# Mutating a minibinder against enamine deaminase RidA

The target is bacterial enamine deaminase RidA (YjgF/YER057c/UK114 family).

Target sequence: MNNKKVEYINPEGLFNSRAYSQVVTLSGNVKTIYIGGQNAINEEGRLVGQGDFELQTKQVLENLKIALVSQNASFNDVIKLNIYIVDGCDPAAGFKVFRETVGELKNPPLITVLKVAWLANPMCLIEIDAVAVVEE

Starting minibinder: GFTDEQVARMVRLYYRAFGAEEEADALLRSSAAERREALEAMLAIPRNNGIMRRHLMPYLRRAIAEEPDPGDREAARLFLEQLEEIERSQ

Predicted starting complex, target first:
């Protein structure tokens, strides 16, 4: 019997991928962490990686890490990522940067990836928001 | 070559075209070198994104016709010329 409060599930009847999970269930007391959309804007309010999709992706992931660490969490606690990529950029390049920056995860999160015409800041090429949970 | 003033005007026009003029403040306060690098990106991003290009180009045409400041009109004209070159090469 598994007493886990957080379960990542790939149910029969849905495609089974190593890159993402299909379902996550939460049972019992957890601390839920909602992280707002991160752009390639650093602490000083400056864009990192002007015109550079891969460098912007790396900065977004660093900002997500800062947000997670502030709540005593890591990327292994992430249950959901929403990824918004400006049209004209290669999503495969972003996935590669993700692997290089984050490394291997115990449990891949739920993932949605969309292409968009532009972001609120028109120099930004990627935005990622996340949900993480830690057991209390 | 564009002057530092022309580049700063193009930066402001780009952000204004997308309803984000206040987001330009950090870049406008930065070095002239950073703004020139930004202009390269502002030309490169629409090169690979036709929707952004087709939004930006009509905005620049209106700026050429309607901006009261001659420097802004000239910056818009120069910016539009660069985008038209990109479109011809597509």
């Amino acid at each position: 019997m598994n007493n886990k409060k957080v379960e990542y599930i790939n149910p029969e009847g849905l495609f089974n991928s190593r890159a993402y999970s299909q379902v996550v269930t939460l049972s019992g007391n957890v601390k839920t962490i909602y992280i707002g959309g991160q752009n390639a804007i650093n602490e000083e309010g400056r864009l990192v990686g002007q015109g550079d999709f891969e460098l912007q992706t790396k900065q977004v992931l660093e900002n997500l890490k800062i947000a997670l660490v502030s709540q005593n969490a890591s990327f292994n606690d992430v249950i959901k990522l929403n990824i918004y990529i400006v049209d004209g950029c290669d999503p495969a390049a972003g996935f590669k940067v993700f692997r290089e920056t984050v490394g291997e995860l115990k449990n891949p999160p739920l993932i949605t990836v969309l292409k968009v015409a532009w972001l609120a800041n028109p120099m930004c090429l990627i935005e990622i928001d996340a949900v993480a949970v830690v057991e209390e | 070559g564009f002057t530092d003033e022309q580049v700063a005007r193009m930066v402001r026009l780009y952000y204004r075209a997308f309803g984000a003029e206040e987001e330009a403040d950090a870049l406008l306060r930065s070095s002239a070198a950073e703004r020139r690098e930004a202009l390269e990106a502002m030309l490169a991003i629409p090169r690979n994104n036709g929707i952004m290009r087709r939004h930006l180009m009509p905005y620049l045409r209106r700026a050429i016709a309607e901006e009261p400041d001659p420097g802004d009109r000239e910056a818009a004209r120069l910016f539009l010329e660069q985008l038209e070159e990109i479109e011809r090469s597509q």

All structures and outcomes below are computed predictions, not measurements.

## A41->R

Binder A41, in helix 3, rests against target Q50. Introduced into the starting design, A41->R produces a large loss in predicted binding. The mutant cannot be placed reliably on the target, possibly because arginine is too long for a spot that fits a methyl group.

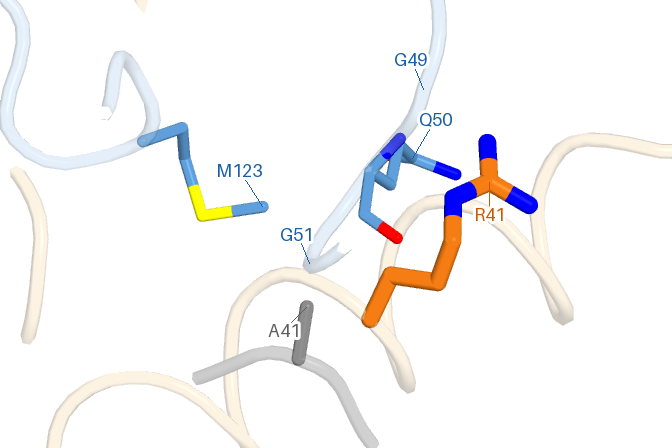
A41->R overlaid on the earlier pose, with the old side chain gray, the new one orange, and target G49, Q50, G51 and M123 blue. Throughout, dashed lines are the polar contacts of just the one model drawn; some don't hold up in repeat predictions, and the text doesn't count them.

## F18->L, E23->F, A38->L

Binder F18 lies against target W118 and P122, while E23 grazes target N121 and A38 grazes target Q50 and M123. With all three altered, the predicted grip is greatly loosened. No dependable binding mode emerges. Losing the ring beside W118 is one suspect, though the mutations cannot be separated.

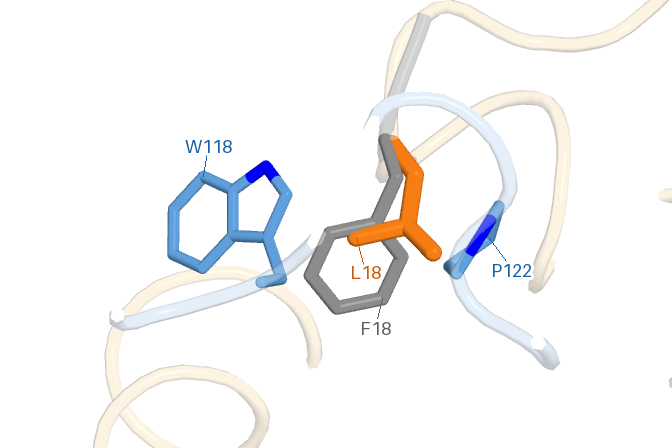
F18->L overlaid on the earlier pose, beside target W118 and P122.

## E37->M, M52->Q, H55->D

Binder E37 hydrogen-bonds to target Q50, and M52 and H55 in helix 4 both contact target W118. With these mutations, predicted binding is far down against the working design. The new contacts are uncertain, but an amide and a carboxylate are probably poor cover for a tryptophan ring.

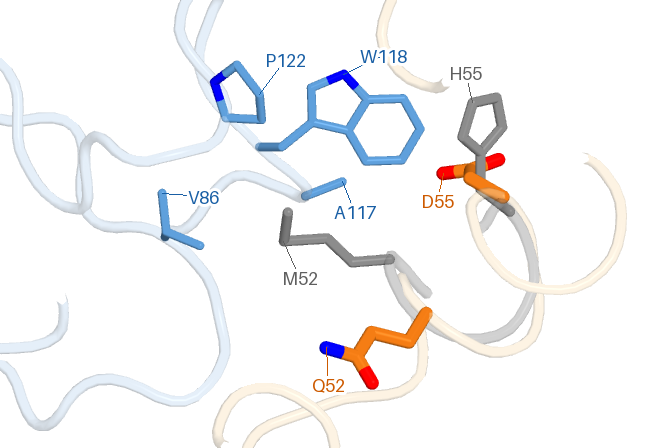
M52->Q and H55->D overlaid on the earlier pose, with target V86, A117, W118 and P122.

## Y14->S, E34->D, I51->L

Binder Y14 contacts target P122 and M123 and hydrogen-bonds to the P122 backbone. Binder E34 makes a salt bridge to target R46 and a backbone hydrogen bond to Q50, while I51 touches target A117 and W118. Together the mutations produce a large loss in predicted binding. No clear pose remains. Serine cannot fill tyrosine's space, although the two conservative swaps may also hurt.

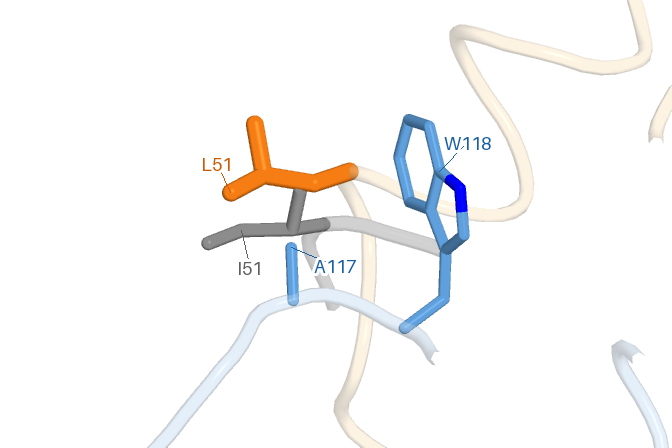
I51->L beside target A117 and W118.

## E34->R, N49->S, I51->V

Binder E34 pairs with target R46, loop residue N49 hydrogen-bonds to the target backbone at D87 and A117, and I51 contacts target A117 and W118. Altering all three loosens the predicted grip.

Binder R34 lies against target R46 and Q50 and bonds to the L47 backbone, but brings two positive charges together. S49 loses both hydrogen bonds, and V51 reaches only A117. Repulsion and shorter reach plausibly outweigh the new contacts.

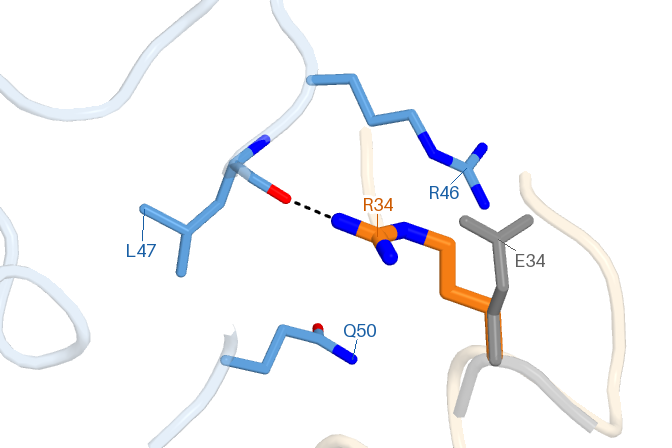
E34->R with target R46, L47 and Q50.

## A26->V, E37->W, N49->W

Binder A26 skims target G45, E37 bonds to target Q50, and N49 bridges target D87 and A117. For this mutant, predicted binding is sharply down, and its placement is unresolved. Tryptophan probably cannot reproduce asparagine's compact pair of hydrogen bonds, though the other mutations add bulk too.

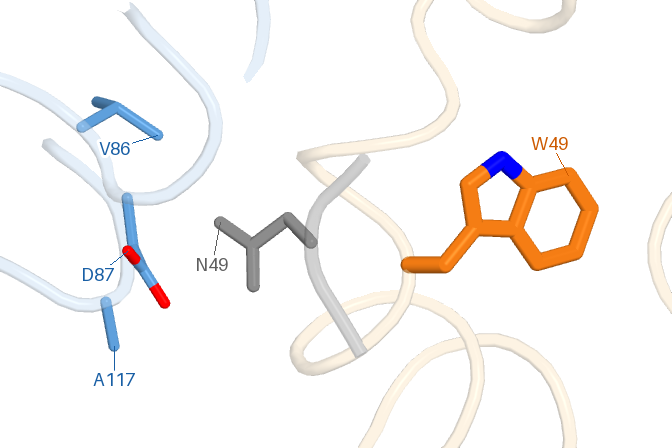
N49->W overlaid on the earlier pose, near target V86, D87 and A117.

## A20->Y

Binder A20, in helix 2, only brushes target A120 and P122. Introduced into the working design, A20->Y produces a loss in predicted binding. The tyrosine does settle against target A120, N121 and P122, but binder I45 loses target M123 and binder I51 loses target W118. The ring may lever the binder away from its hydrophobic contacts.

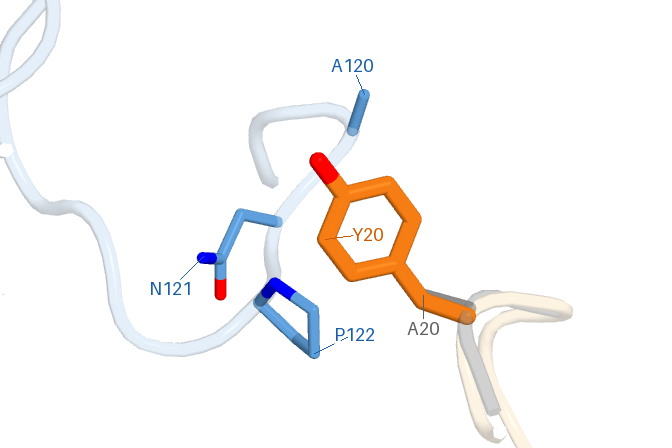
A20->Y with target A120, N121 and P122.

## L27->K, E37->K, A38->R

Binder E37 hydrogen-bonds to target Q50, which L27 and A38 touch lightly. All three become basic, and the predicted grip is much weaker. There is no trustworthy pose to inspect. Added positive charge near target R46 and crowding at binder position 38 are both plausible causes.

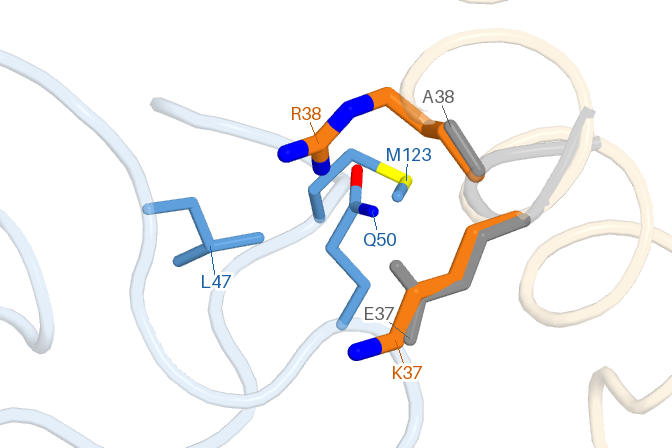
A38->R and E37->K overlaid on the earlier pose, with target L47, Q50 and M123.

## E67->D

Binder E67 sits in a loop with no lasting target contact. With E67->D, predicted binding is up, and this mutant becomes the working design. Aspartate keeps the charge on a shorter side chain and makes no lasting contact either, so the contacts do not explain the gain.

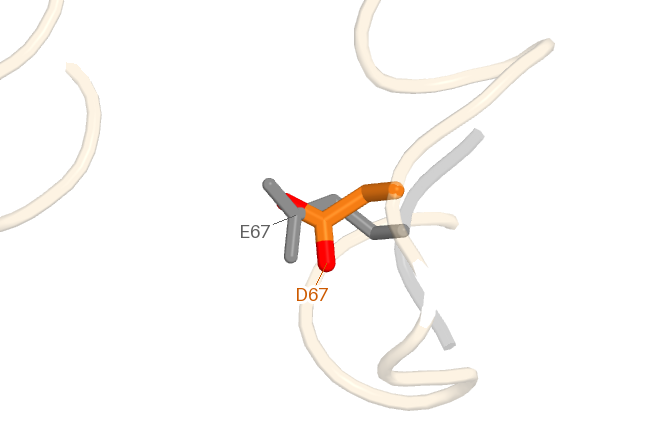
E67->D, with no target residue near enough to draw.

## Y14->K

Binder Y14, in helix 1, covers target P122 and M123 and bonds to the P122 backbone. On its own, Y14->K produces a large loss in predicted binding. The mutant finds no convincing pose, suggesting that a flexible, charged chain cannot replace a flat ring tipped with a hydroxyl.

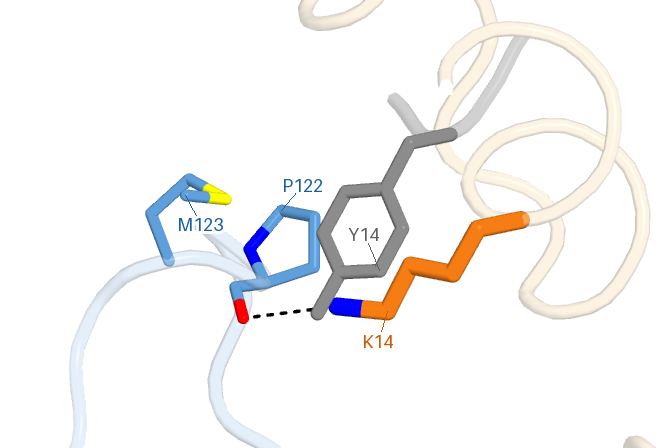
Y14->K beside target P122 and M123.

## F18->L, A20->L, A38->I

Binder F18 contacts target W118 and P122, while A20 skims target A120 and P122 and A38 skims target Q50 and M123. These mutations greatly loosen the predicted grip, leaving the pose undefined. All three positions stay nonpolar, so shape is the likelier problem: a ring is lost and two small residues grow.

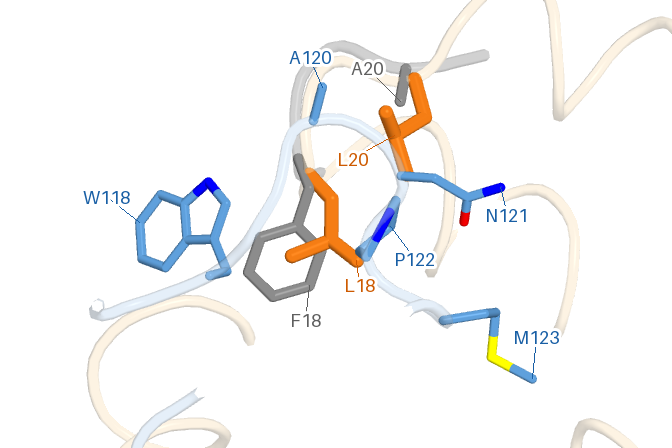
F18->L and A20->L overlaid on the earlier pose, with target W118, A120, N121, P122 and M123.

## I45->F

Binder I45, in helix 3, spans target M123 and L125. With I45->F, predicted binding is far down. Phenylalanine keeps L125 but loses M123, and binder A41 loses target Q50. The larger, rigid ring probably changes how the helix seats.

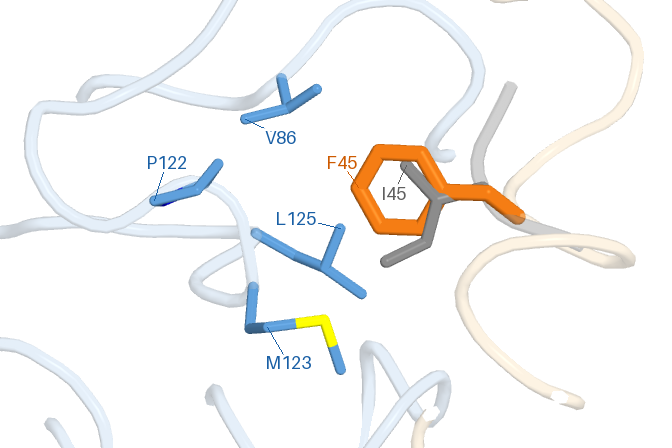
I45->F with target V86, P122, M123 and L125.

## F18->L, I51->E, H55->N

Binder F18 and H55 both contact target W118, and in the current working design I51 rests on target A117. Mutating them produces a large loss in predicted binding, with no reliable pose. Thinner cover around W118 or a charge beside A117 could be responsible. F18->L again has company, so its own cost is unknown.

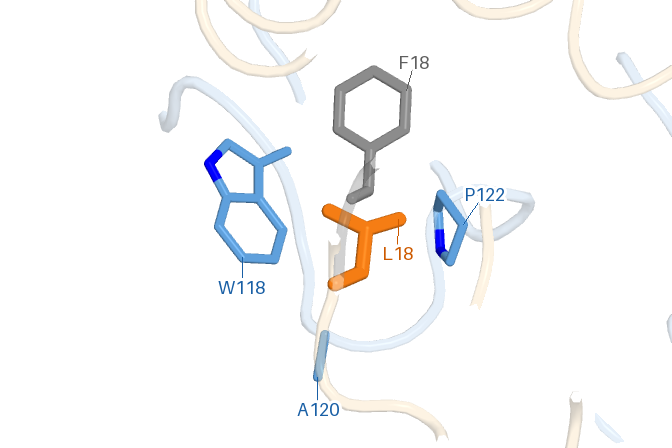
F18->L with target W118, A120 and P122.

## M42->D

Binder M42, in helix 3, lies against target M123. The binder is altered by M42->D alone, and its predicted grip is severely loosened. No settled pose results. Aspartate likely gives up the nonpolar contact and is costly to strip of water beside a methionine.

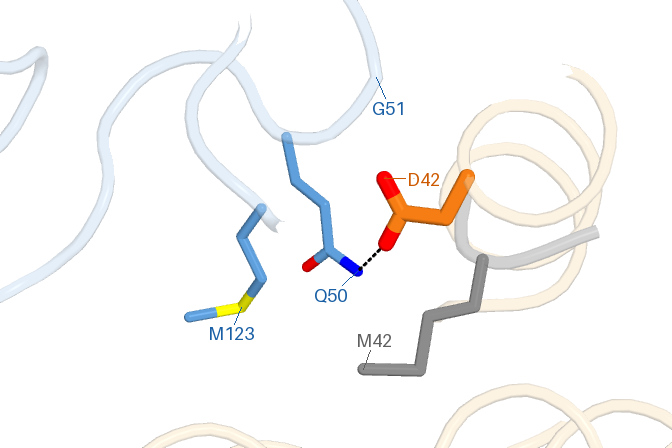
M42->D near target Q50, G51 and M123.

## A26->F, E34->R, M42->I

Binder A26 grazes target G45, the E34 backbone bonds to target Q50, and M42 contacts target M123. With these mutations, predicted binding is far below the working design.

Binder F26 only skims target E44, G45 and R46, I42 keeps M123, and binder A20 gains target P122. Binder R34 keeps the Q50 bond and adds one to the target L47 backbone, but again lies against R46. That repulsion may contribute, though the contacts do not clearly explain so large a drop.

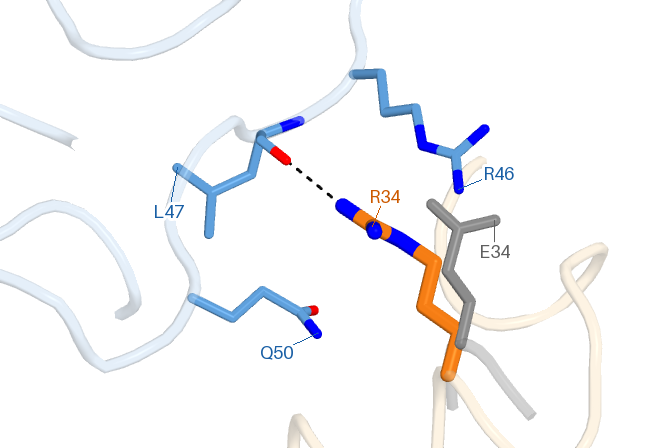
E34->R beside target R46, L47 and Q50.

## A38->L

Binder A38, in helix 3, makes only glancing contact with target Q50 and M123. Introduced alone, A38->L produces a large loss in predicted binding. Leucine presses against both and bonds to Q50 through its backbone, but binder E34 and E37 lose their hydrogen bonds to Q50. Filling this space seems to disturb the neighbours.

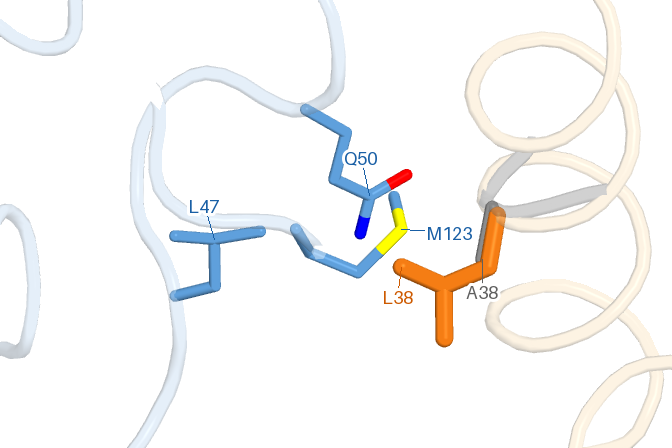
A38->L with target L47, Q50 and M123.

## E5->D, Q6->E, A38->G

Binder E5 and Q6, in helix 1, have no persistent target contact, and A38 grazes target Q50 and M123. With all three altered, the predicted grip tightens, and they join E67->D in the working design.

D5 and E6 remain off the interface, and G38 still only grazes the same pair. A preference for little bulk at 38 would fit the leucine result, but glycine cannot be credited alone.

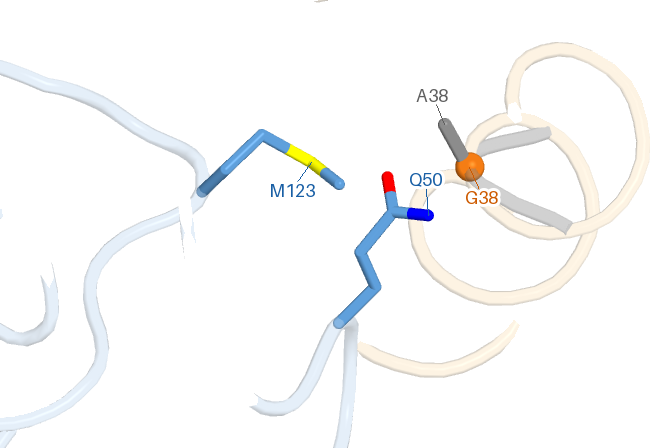
A38->G beside target Q50 and M123.

## A44->G, P46->L, I51->T

Binder A44 and P46, in helix 3, make no lasting target contact, while I51 rests on target A117. With these mutations, predicted binding is up, and all three are carried forward.

T51 keeps the A117 contact and the other two gain none, so the contacts offer no explanation. Replacing proline may steady the helix, although glycine usually does the opposite.

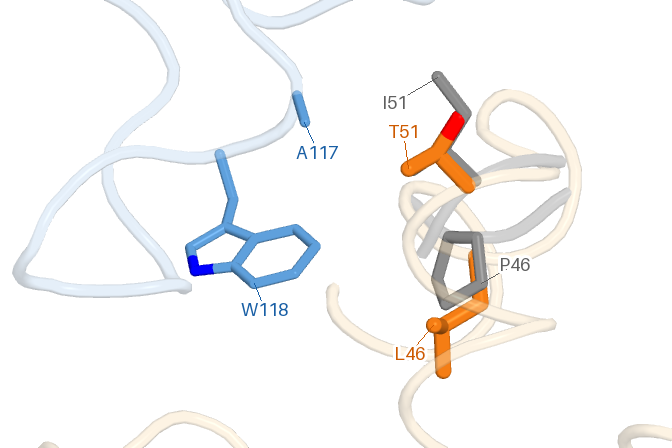
I51->T and P46->L, with target A117 and W118.

## M42->Y, I45->V, N49->I

Binder M42 and I45 share target M123, I45 also reaches target L125, and N49 bonds to the target backbone at D87 and A117. Introduced into the working design, these mutations produce a large loss in predicted binding. The pose is uncertain. Isoleucine's side chain cannot hydrogen-bond, and reshaping both partners of M123 may add to the cost.

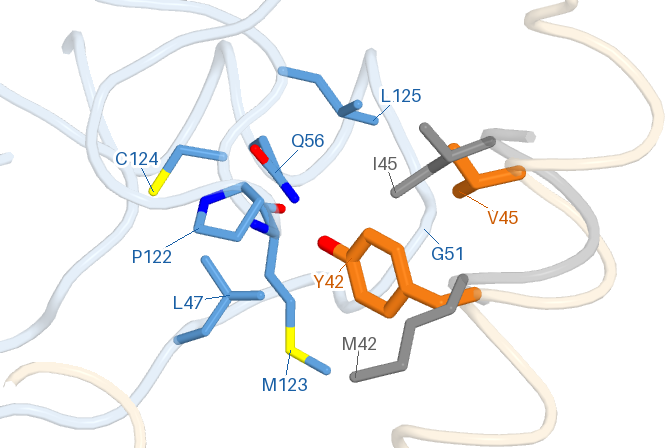
M42->Y and I45->V, with target residues including P122, M123, C124 and L125.

## The final design

The best design carries E5->D, Q6->E, A38->G, A44->G, P46->L, I51->T and E67->D. It is predicted to bind far better than the start, and its interface is modelled with confidence. Binder A20 and E23 now rest against target P122 and N121 respectively, while the bond from binder E37 to target Q50 is gone.

Final sequence: GFTDDEVARMVRLYYRAFGAEEEADALLRSSAAERREGLEAMLGILRNNGTMRRHLMPYLRRAIAEDPDPGDREAARLFLEQLEEIERSQ

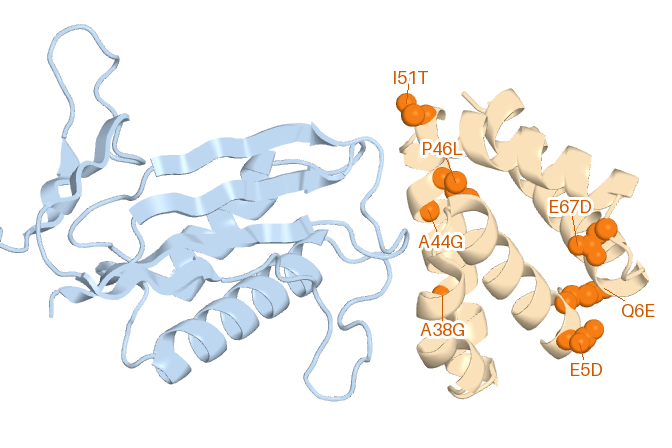
The final complex, with the target pale blue, the binder pale orange, and side chains that differ from the start as orange spheres.

## What this target wants from a binder

The predictions favor closely fitted, mostly nonpolar cover for target W118, P122, M123 and L125. On the binder, that means aromatic Y14, Y15 and F18 around P122, aliphatic M42 and I45 on M123, and F18, M52 and H55 around W118. Single mutations support the choices at 14, 42 and 45. The rest are inferred from contacts or combined mutants.

They also favor two polar anchors on the binder: N49 for the target backbone at D87 and A117, and acidic E34 opposite target R46. Binder positions 20, 38 and 41 do best small, and 51 accepts threonine against target A117.

The predictions argue against lysine at binder position 14, aspartate at 42, phenylalanine at 45 and, less directly, positive charge facing target R46. They also discourage enlarging a residue just because it touches lightly, since the contacts it gains can cost others elsewhere.